The starting design is a helical minibinder of 92 residues that sits against a polymerase beta nucleotidyltransferase domain-containing protein from Comamonadaceae. All structures and binding outcomes here are computed, not measured in a laboratory.

Target sequence: MSEHAPPSPQQASQAIRQCLPQARAAWLFGSAAHGGARFGPGSDIDIAVRLPQPLGGPALLHAAEQLAQRLGHEVDLLDFDRLPTVMQVQVMHTGELLFNDSGAEHLDHCSRILTEYQHIQRWRQPMVQQLLAQLQQAQP

Starting binder sequence: MKLEEKFEKILDNESEKFKKKGLEEKFEIVKNYLRETYKEHKDDADIIILAPLANLAAAADGKDEDFYDLNFKLFIKFARAYSEEKAEKEKQ

Modelled complex:
């Protein structure tokens, strides 16, 4: 494998299936997703998984280390159901779903997350616009 | 350690990365926004994460790829700290 290319969806899926056979769904997100236009030698691979039961921190770290060995890059492994709603939406919106073993339950779960996010965003839109204006004025 | 203290520690630890890219002024704006958001909404952890997401949305305009990348990794660190705190409270 090229050390500068992100893993293919198939390579990532296979590694996750080997290291975390209990995972019911997985996403590749961040710089490695969607062909990885900005992915490079120092890039981390960002993975989120749905688990039937939460893993303790040591077990999740061990799985991340095993994934890193198979994929050739450092891996940030996240428990999707433990993420804040905003991060769950970021994973779903910008990430690449690798597999889903839960059928319609998965889609219903994701739909509820998006509904909650939209309620939050309607309420917060003016603050976000103020922040964007301030950042634009700051100039690099 | 309290979640607010974990977030402040993350912000301090990441400051040099923004400085090396010449993004100090933008990062000060981000830090102030996060601090104000946390003060106003600390009982709603999903809302205190909104500021990094808003920053990612602004950076995704494609005008500042370094700012986007640094903020994306900052957001992951906040999400991990939040997830760990939530797991600790469920064990108590």
């Amino acid at each position: 494998m090229s050390e500068h290319a992100p893993p293919s969806p198939q390579q990532a899926s296979q590694a996750i299936r080997q290291c975390l056979p209990q995972a019911r769904a997985a996403w590749l997100f961040g710089s490695a997703a969607h062909g990885g236009a900005r992915f490079g030698p120092g890039s981390d691979i960002d993975i989120a998984v749905r688990l039937p039961q939460p893993l303790g921190g040591p077990a999740l770290l061990h799985a991340a280390e095993q994934l890193a060995q198979r994929l050739g890059h450092e891996v940030d492994l996240l428990d999707f159901d433990r993420l804040p709603t905003v991060m769950q939406v970021q994973v779903m919106h910008t990430g690449e779903l690798l597999f889903n073993d839960s059928g319609a339950e998965h889609l219903d779960h994701c739909s509820r997350i998006l509904t909650e996010y939209q309620h939050i965003q309607r309420w917060r839109q003016p603050m976000v616009q103020q922040l964007l204006a301030q950042l634009q004025q700051a100039q690099p | 350690m309290k979640l607010e203290e974990k977030f402040e520690k993350i912000l301090d630890n990441e400051s040099e990365k923004f400085k090396k890219k010449g993004l100090e002024e933008k990062f000060e704006i981000v830090k102030n926004y996060l601090r104000e958001t946390y003060k106003e909404h600390k009982d709603d952890a999903d809302i205190i994460i909104l500021a990094p997401l808003a920053n990612l949305a602004a950076a995704a305009d494609g005008k500042d790829e370094d700012f986007y990348d640094l903020n994306f990794k900052l957001f992951i660190k906040f999400a991990r700290a939040y997830s760990e705190e939530k797991a600790e409270k469920e064990k108590q």

The binder's second helix rests on target M127, L131, Q134, L135 and A138, and its third meets target P84 and T85. Its fourth lies across target F29, G30 and M87 and forms salt bridges with target R38, D44, D46, D76 and R82. Each mutant is made from the best binder so far, called the parent sequence.

What do A54W and A79V do to binding? They are predicted to impair it. In the parent sequence, A54 has no steady target contact, while A79 grazes target L83, P84 and M87. The mutant cannot be placed reliably, so crowding by either larger side chain is only a guess.

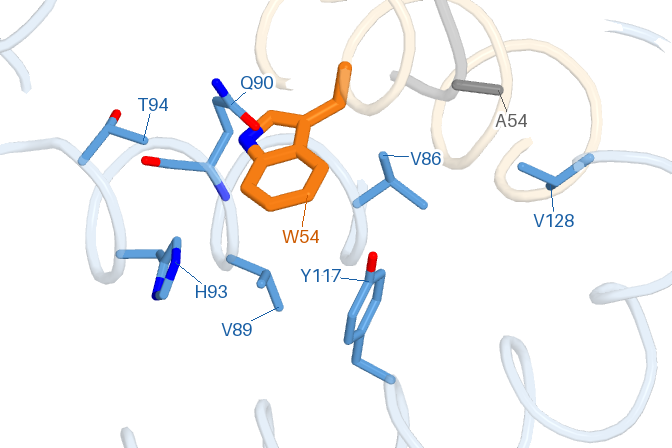
A54W is overlaid on the parent's pose near target V86, Q90 and V128, with the old side chain gray, the new one orange and target residues blue. Each close-up shows one of several predicted models, with close polar atoms joined by dashes; the text counts only contacts that most of the models share.

Would the E40R/A79L mutant be a stronger or a weaker candidate? Weaker, the prediction suggests, with no dependable binding position. Binder E40 has no lasting contact to lose. Leucine may be too bulky where A79 approaches target P84 and M87, but the charge reversal could also be responsible.

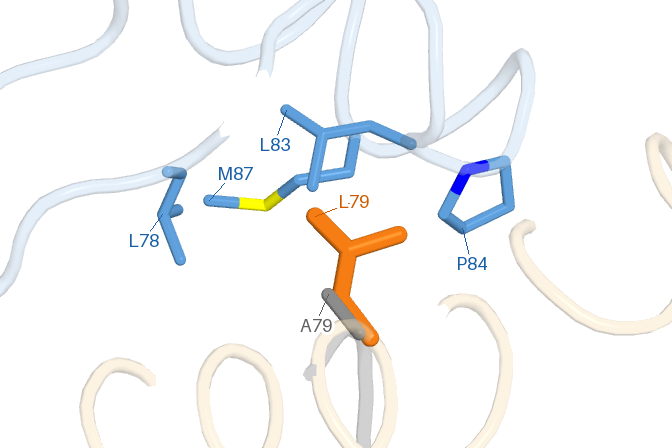
A79L is overlaid on the parent's pose beside target L78, L83, P84 and M87.

Does A54Q with Y68Q enhance affinity over the parent sequence? No, predicted affinity is comparable, and neither mutation is kept. Unlike alanine, binder Q54 lies against target V86 and hydrogen-bonds to target Q90. Position 68 loses its faint touch on that glutamine, and binder E65 stops packing against target R38, so gains and losses may cancel.

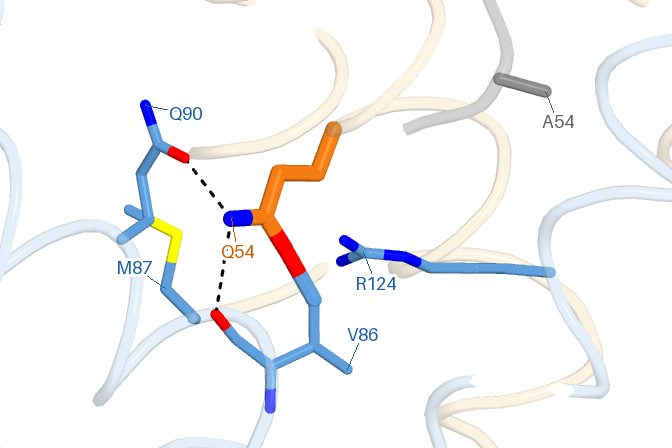
A54Q is shown near target V86 and Q90, with the parent laid onto the mutant's pose.

Does L56K make this a weaker binder? Yes, it is predicted to be weaker. Binder L56, in the third helix, makes no steady target contact, and the mutant has no trustworthy pose, so contacts do not explain the loss.

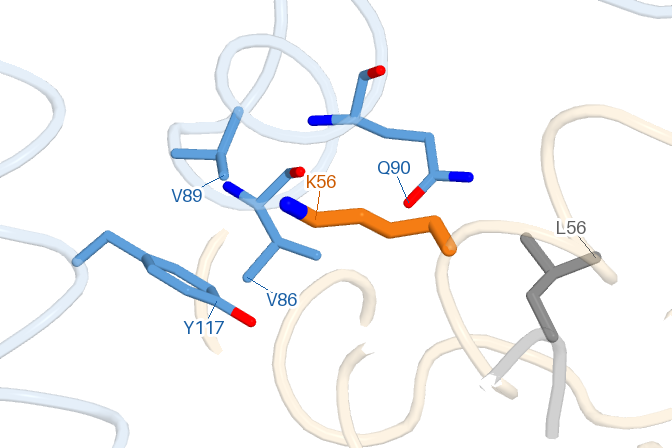
L56K is overlaid on the parent's pose near target V86, V89, Q90 and Y117.

Would H41Q with A79Q be a gain or a loss for binding? A predicted loss, with the binder's placement uncertain. Binder H41 sits in a loop without steady target contact. Enlarging A79 near target P84 again accompanies a setback, hinting at limited room, though always alongside another mutation.

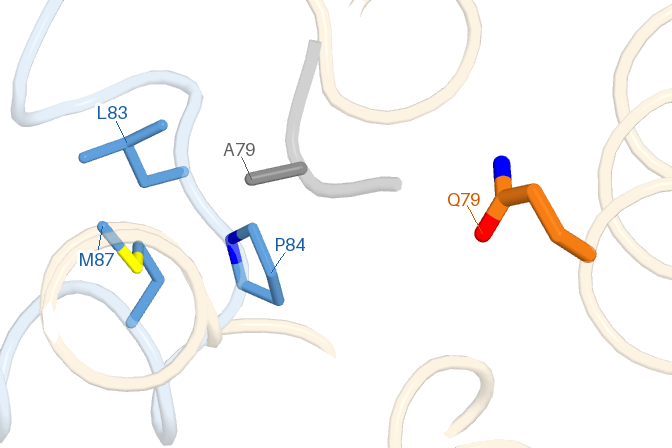
A79Q is overlaid on the parent's pose beside target L83, P84 and M87.

How does H41N compare with the parent sequence in affinity? It falls short in the prediction and finds no convincing pose. The histidine has no regular target partner, so the interface offers no explanation; it might instead support the binder's own loop.

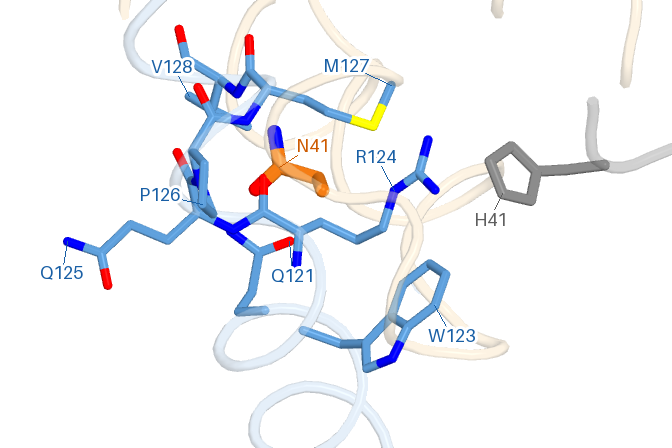
H41N is overlaid on the parent's pose with target W123, R124 and M127.

How do E25A and E90K affect binding? They are expected to impair it, and no reliable complex emerges. In the parent sequence, E25 leans on target A138 and E90 forms a salt bridge with target R82. Lysine would turn that attraction into repulsion, a plausible cause that this pair cannot isolate.

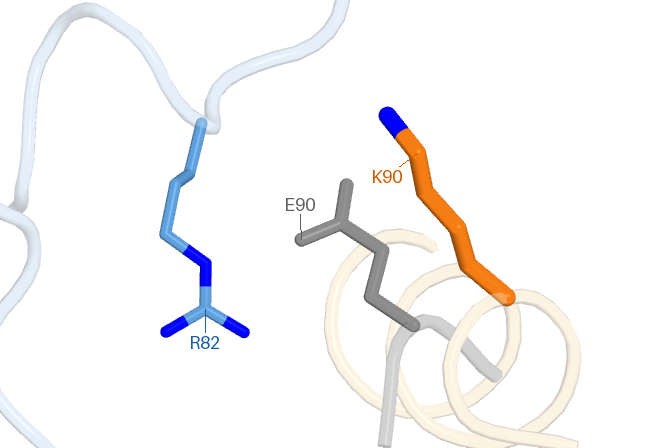
E90K is shown with target R82.

Is H41M with F72Y a stronger or a weaker candidate? Weaker, as modelled, with no well-defined pose. Binder F72 nestles against target F29 and G30, where an added hydroxyl may fit poorly. However, replacing H41 alone has already hurt, so either mutation could contribute.

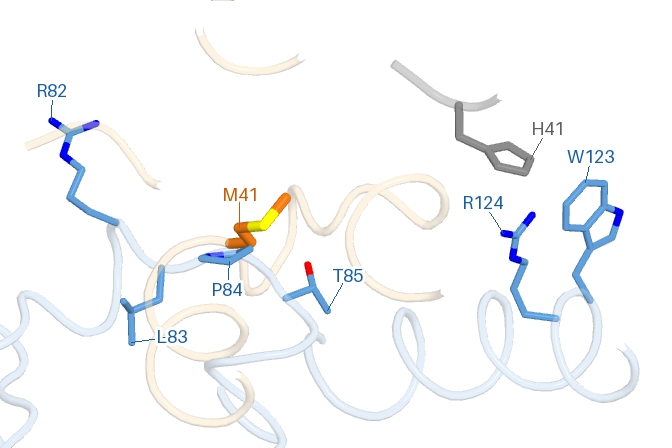
H41M is overlaid on the parent's pose with target P84, T85, W123 and R124.

Does A54P show enhanced affinity over the parent sequence? No, computed affinity is diminished, and the pose is unresolved. Binder A54 has no firm target contact to give up. Proline lacks the backbone hydrogen-bond donor that a helix uses, so it may distort the third helix.

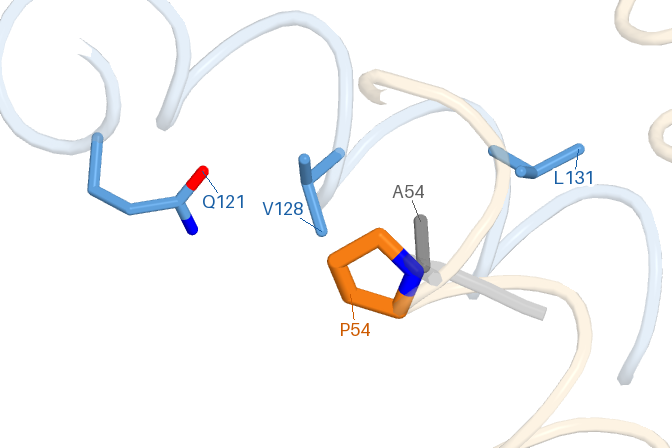
A54P is overlaid on the parent's pose near target Q121, V128 and L131.

Do E25F and K73M weaken the binder? Yes, according to the prediction, which cannot settle its position. Binder K73 forms salt bridges with target D44, D46 and D76, which neutral methionine cannot replace. That probably matters, although the phenylalanine introduced near target A138 may share the blame.

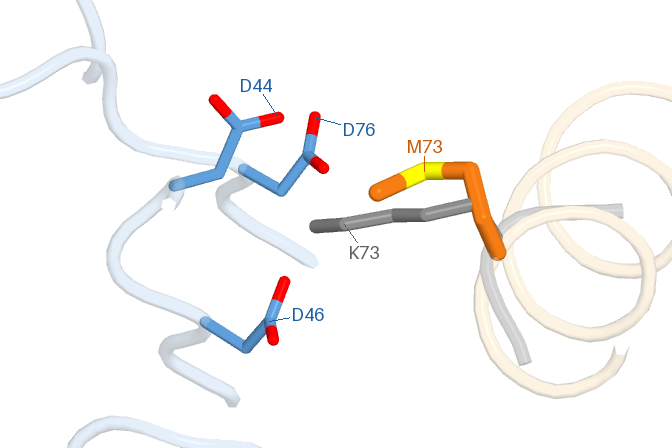
K73M is shown with target D44, D46 and D76.

Would N55D be a gain or a loss for binding? A large predicted gain, and this mutant becomes the parent sequence. Binder N55 has no steady target contact, whereas D55 forms a salt bridge with target R124 and packs against target V128. Aspartate is about the size of asparagine, so its charge is the likely advantage, anchoring the third helix. Elsewhere, binder T37 and S83 gain contacts with target M127 and L83 respectively, while binder E65 loosens from target R38.

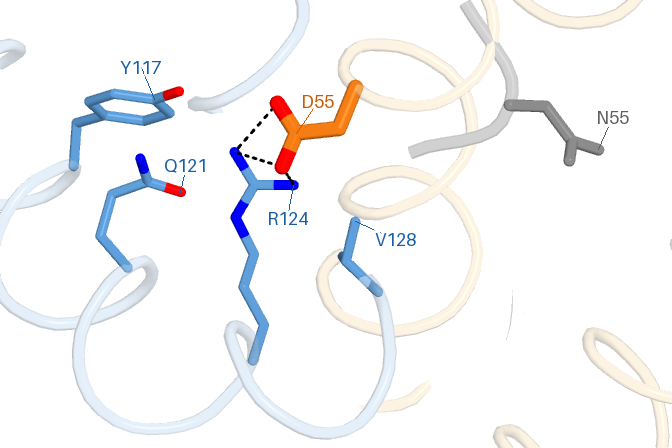
N55D is shown near target R124 and V128, with the parent laid onto the mutant's pose.

How does Y68R with E90R compare with the new parent sequence? Its predicted affinity falls far short, and it has no credible pose. In the parent, Y68 rests on target R38 and E90 pairs with target R82. Each mutation puts arginine opposite arginine, suggesting repulsion at either site or both.

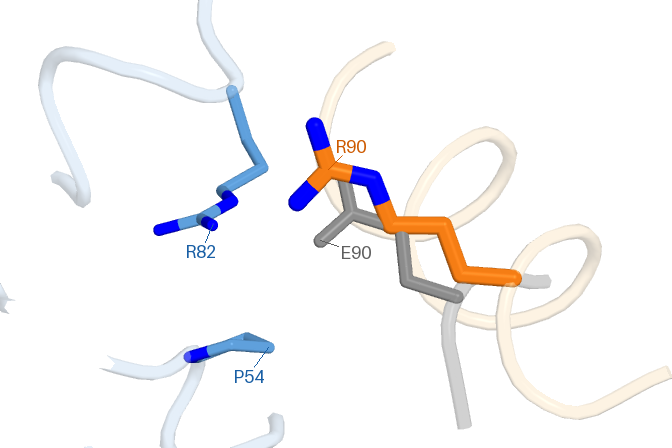
E90R is overlaid on the parent's pose near target P54 and R82.

What do E65K and K91L do to binding? They are predicted to improve it, and both are carried forward. Binder K91 only brushes target P54 and G56, but L91 packs against the proline, whose nonpolar ring should suit leucine. Position 65 merely skims target R38 before and after, making leucine the likelier contributor, though the pair does not prove it. Binder I47 also gains contact with target W123, while binder T37 and L56 lose target M127 and L131 respectively.

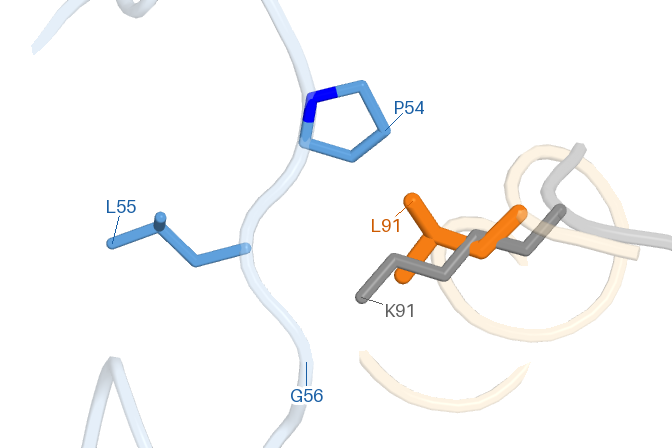
K91L is shown beside target P54, L55 and G56.

Would F72Y alone give a stronger or a weaker candidate? A far weaker one, by prediction, with no secure placement. The parent's F72 lies against target F29 and G30, and tyrosine adds only a hydroxyl. This patch seems to have little tolerance for the extra size or polarity.

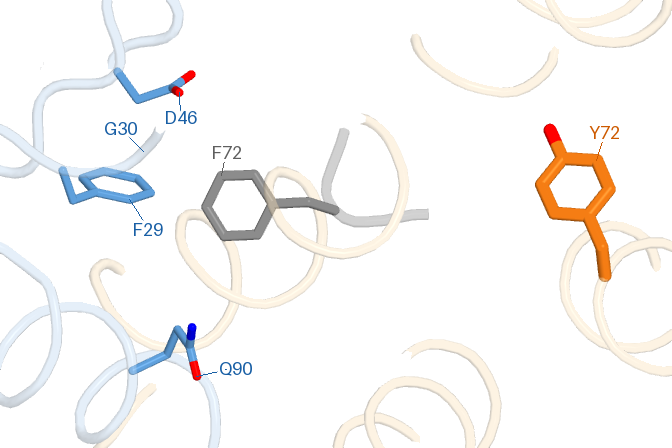
F72Y is overlaid on the parent's pose near target F29, G30 and D46.

Does E25P with F75L enhance affinity? Yes, modelled affinity is enhanced, and both join the parent sequence. Binder F75 no longer has a steady target contact in the parent, whereas L75 settles against target M87, perhaps because a smaller nonpolar side chain fits better. Binder P25 gives up the contact with target A138; it lies near the start of its helix, where proline is more easily tolerated. Binder E84 also reaches target G57, and binder K73 packs less against target D44. Neither mutation can be credited alone.

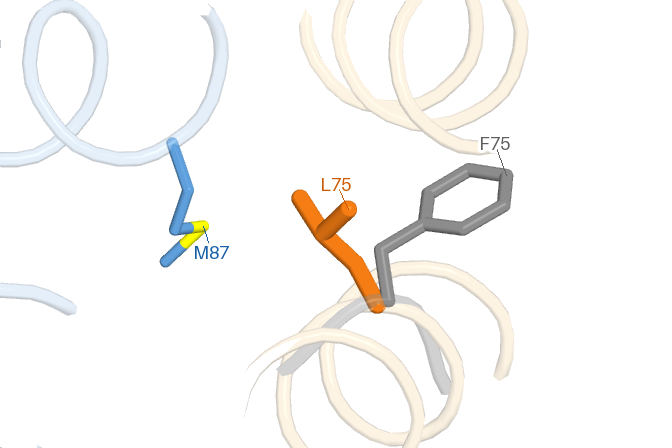
F75L is shown with target M87.

Do D46E and A54N make this a weaker binder? Yes, it is predicted to be weaker. Binder D46 now only grazes target P84, while E46 packs there and hydrogen-bonds to the backbone of target T85. Binder N54 turns alanine's faint touch on target Q90 into a hydrogen bond, and binder Y68 gains packing against target R38. These added contacts leave the decline unexplained.

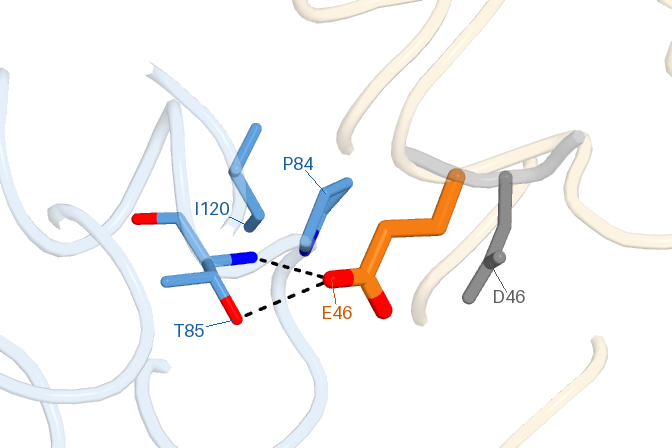
Binder D46E is shown near target P84, T85 and I120.

Would A54N with F72Y be a gain or a loss? A loss in computed binding. Binder position 54 goes from brushing target V86 and Q90 to resting on target V128. Binder Y72 hydrogen-bonds to target D46 but gives up phenylalanine's packing against target F29 and G30. Given the result for F72Y alone, that is probably a poor trade.

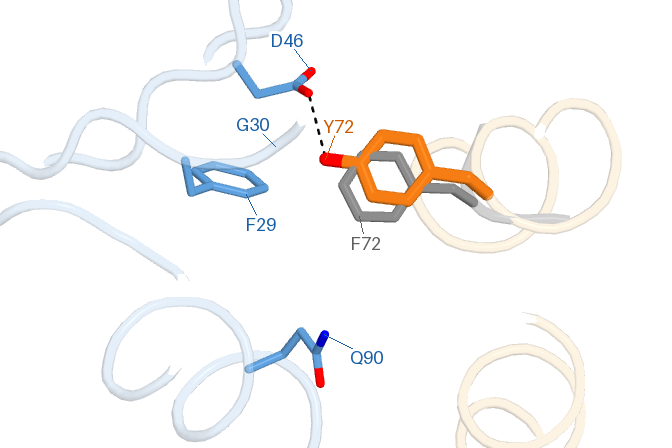
F72Y is shown with target F29, G30, D46 and Q90.

How does L91R compare with the parent sequence in affinity? It is predicted to fall far short. Binder L91 sits against target P54, whereas R91 hardly reaches target P54 and G56, much like the earlier lysine. New packing of binder Y68 against target R38 does not compensate. This single mutation supports the inference that nonpolar contact at position 91 matters.

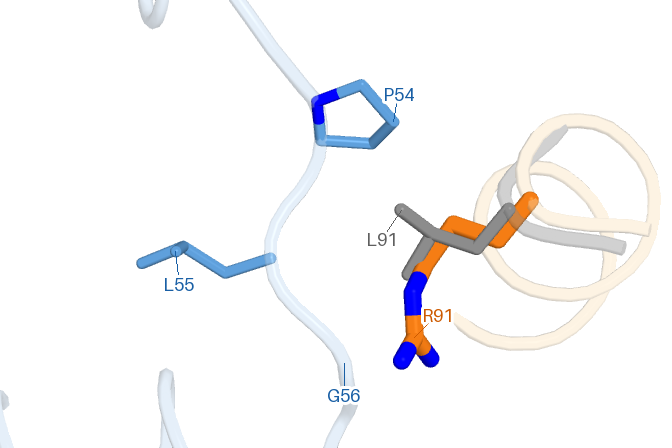
L91R is shown beside target P54, L55 and G56.

The best design overall carries E25P, N55D, E65K, F75L and K91L. It is predicted to bind far better than the starting design, with a confidently modelled interface.

Final binder sequence: MKLEEKFEKILDNESEKFKKKGLEPKFEIVKNYLRETYKEHKDDADIIILAPLADLAAAADGKDKDFYDLNFKLLIKFARAYSEEKAEKELQ

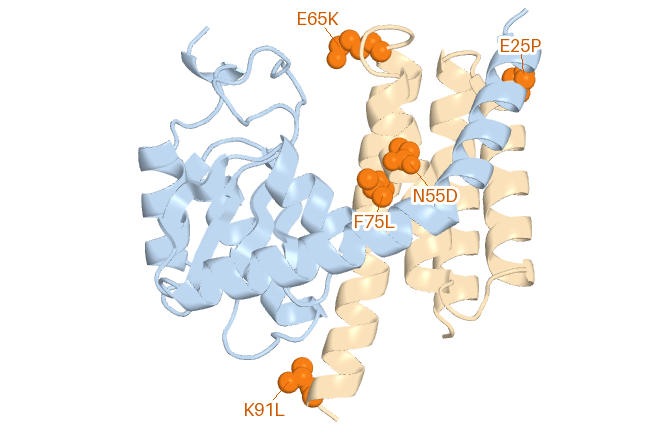
The final complex shows the target in pale blue and the binder in pale orange, with side chains that differ from the start as orange spheres.

Against this target, the predictions favor matched charges around nonpolar packing. The clearest gain is aspartate at binder position 55, facing target R124. The final model also pairs binder E90 with target R82, binder D61 with target R38, binder K73 with target D44 and D76, and binder R80 with target D76. For packing, the predictions favor phenylalanine at 72 against target F29 and G30, leucine at 91 against target P54 and, less certainly, leucine at 75 against target M87. Binder I29, V30, Y33, L56 and F67 cover the target's nonpolar stripe of M127, L131 and L135.

The binder changes to avoid are tyrosine at 72, arginine at 91, proline at 54, lysine at 56 and asparagine at 41. Paired mutations also cast doubt on enlarging A79, neutralizing K73 or making position 90 positive. Extra hydrogen bonds are not enough on their own: the mutants that add them at binder positions 46, 54 or 72 bring no predicted improvement.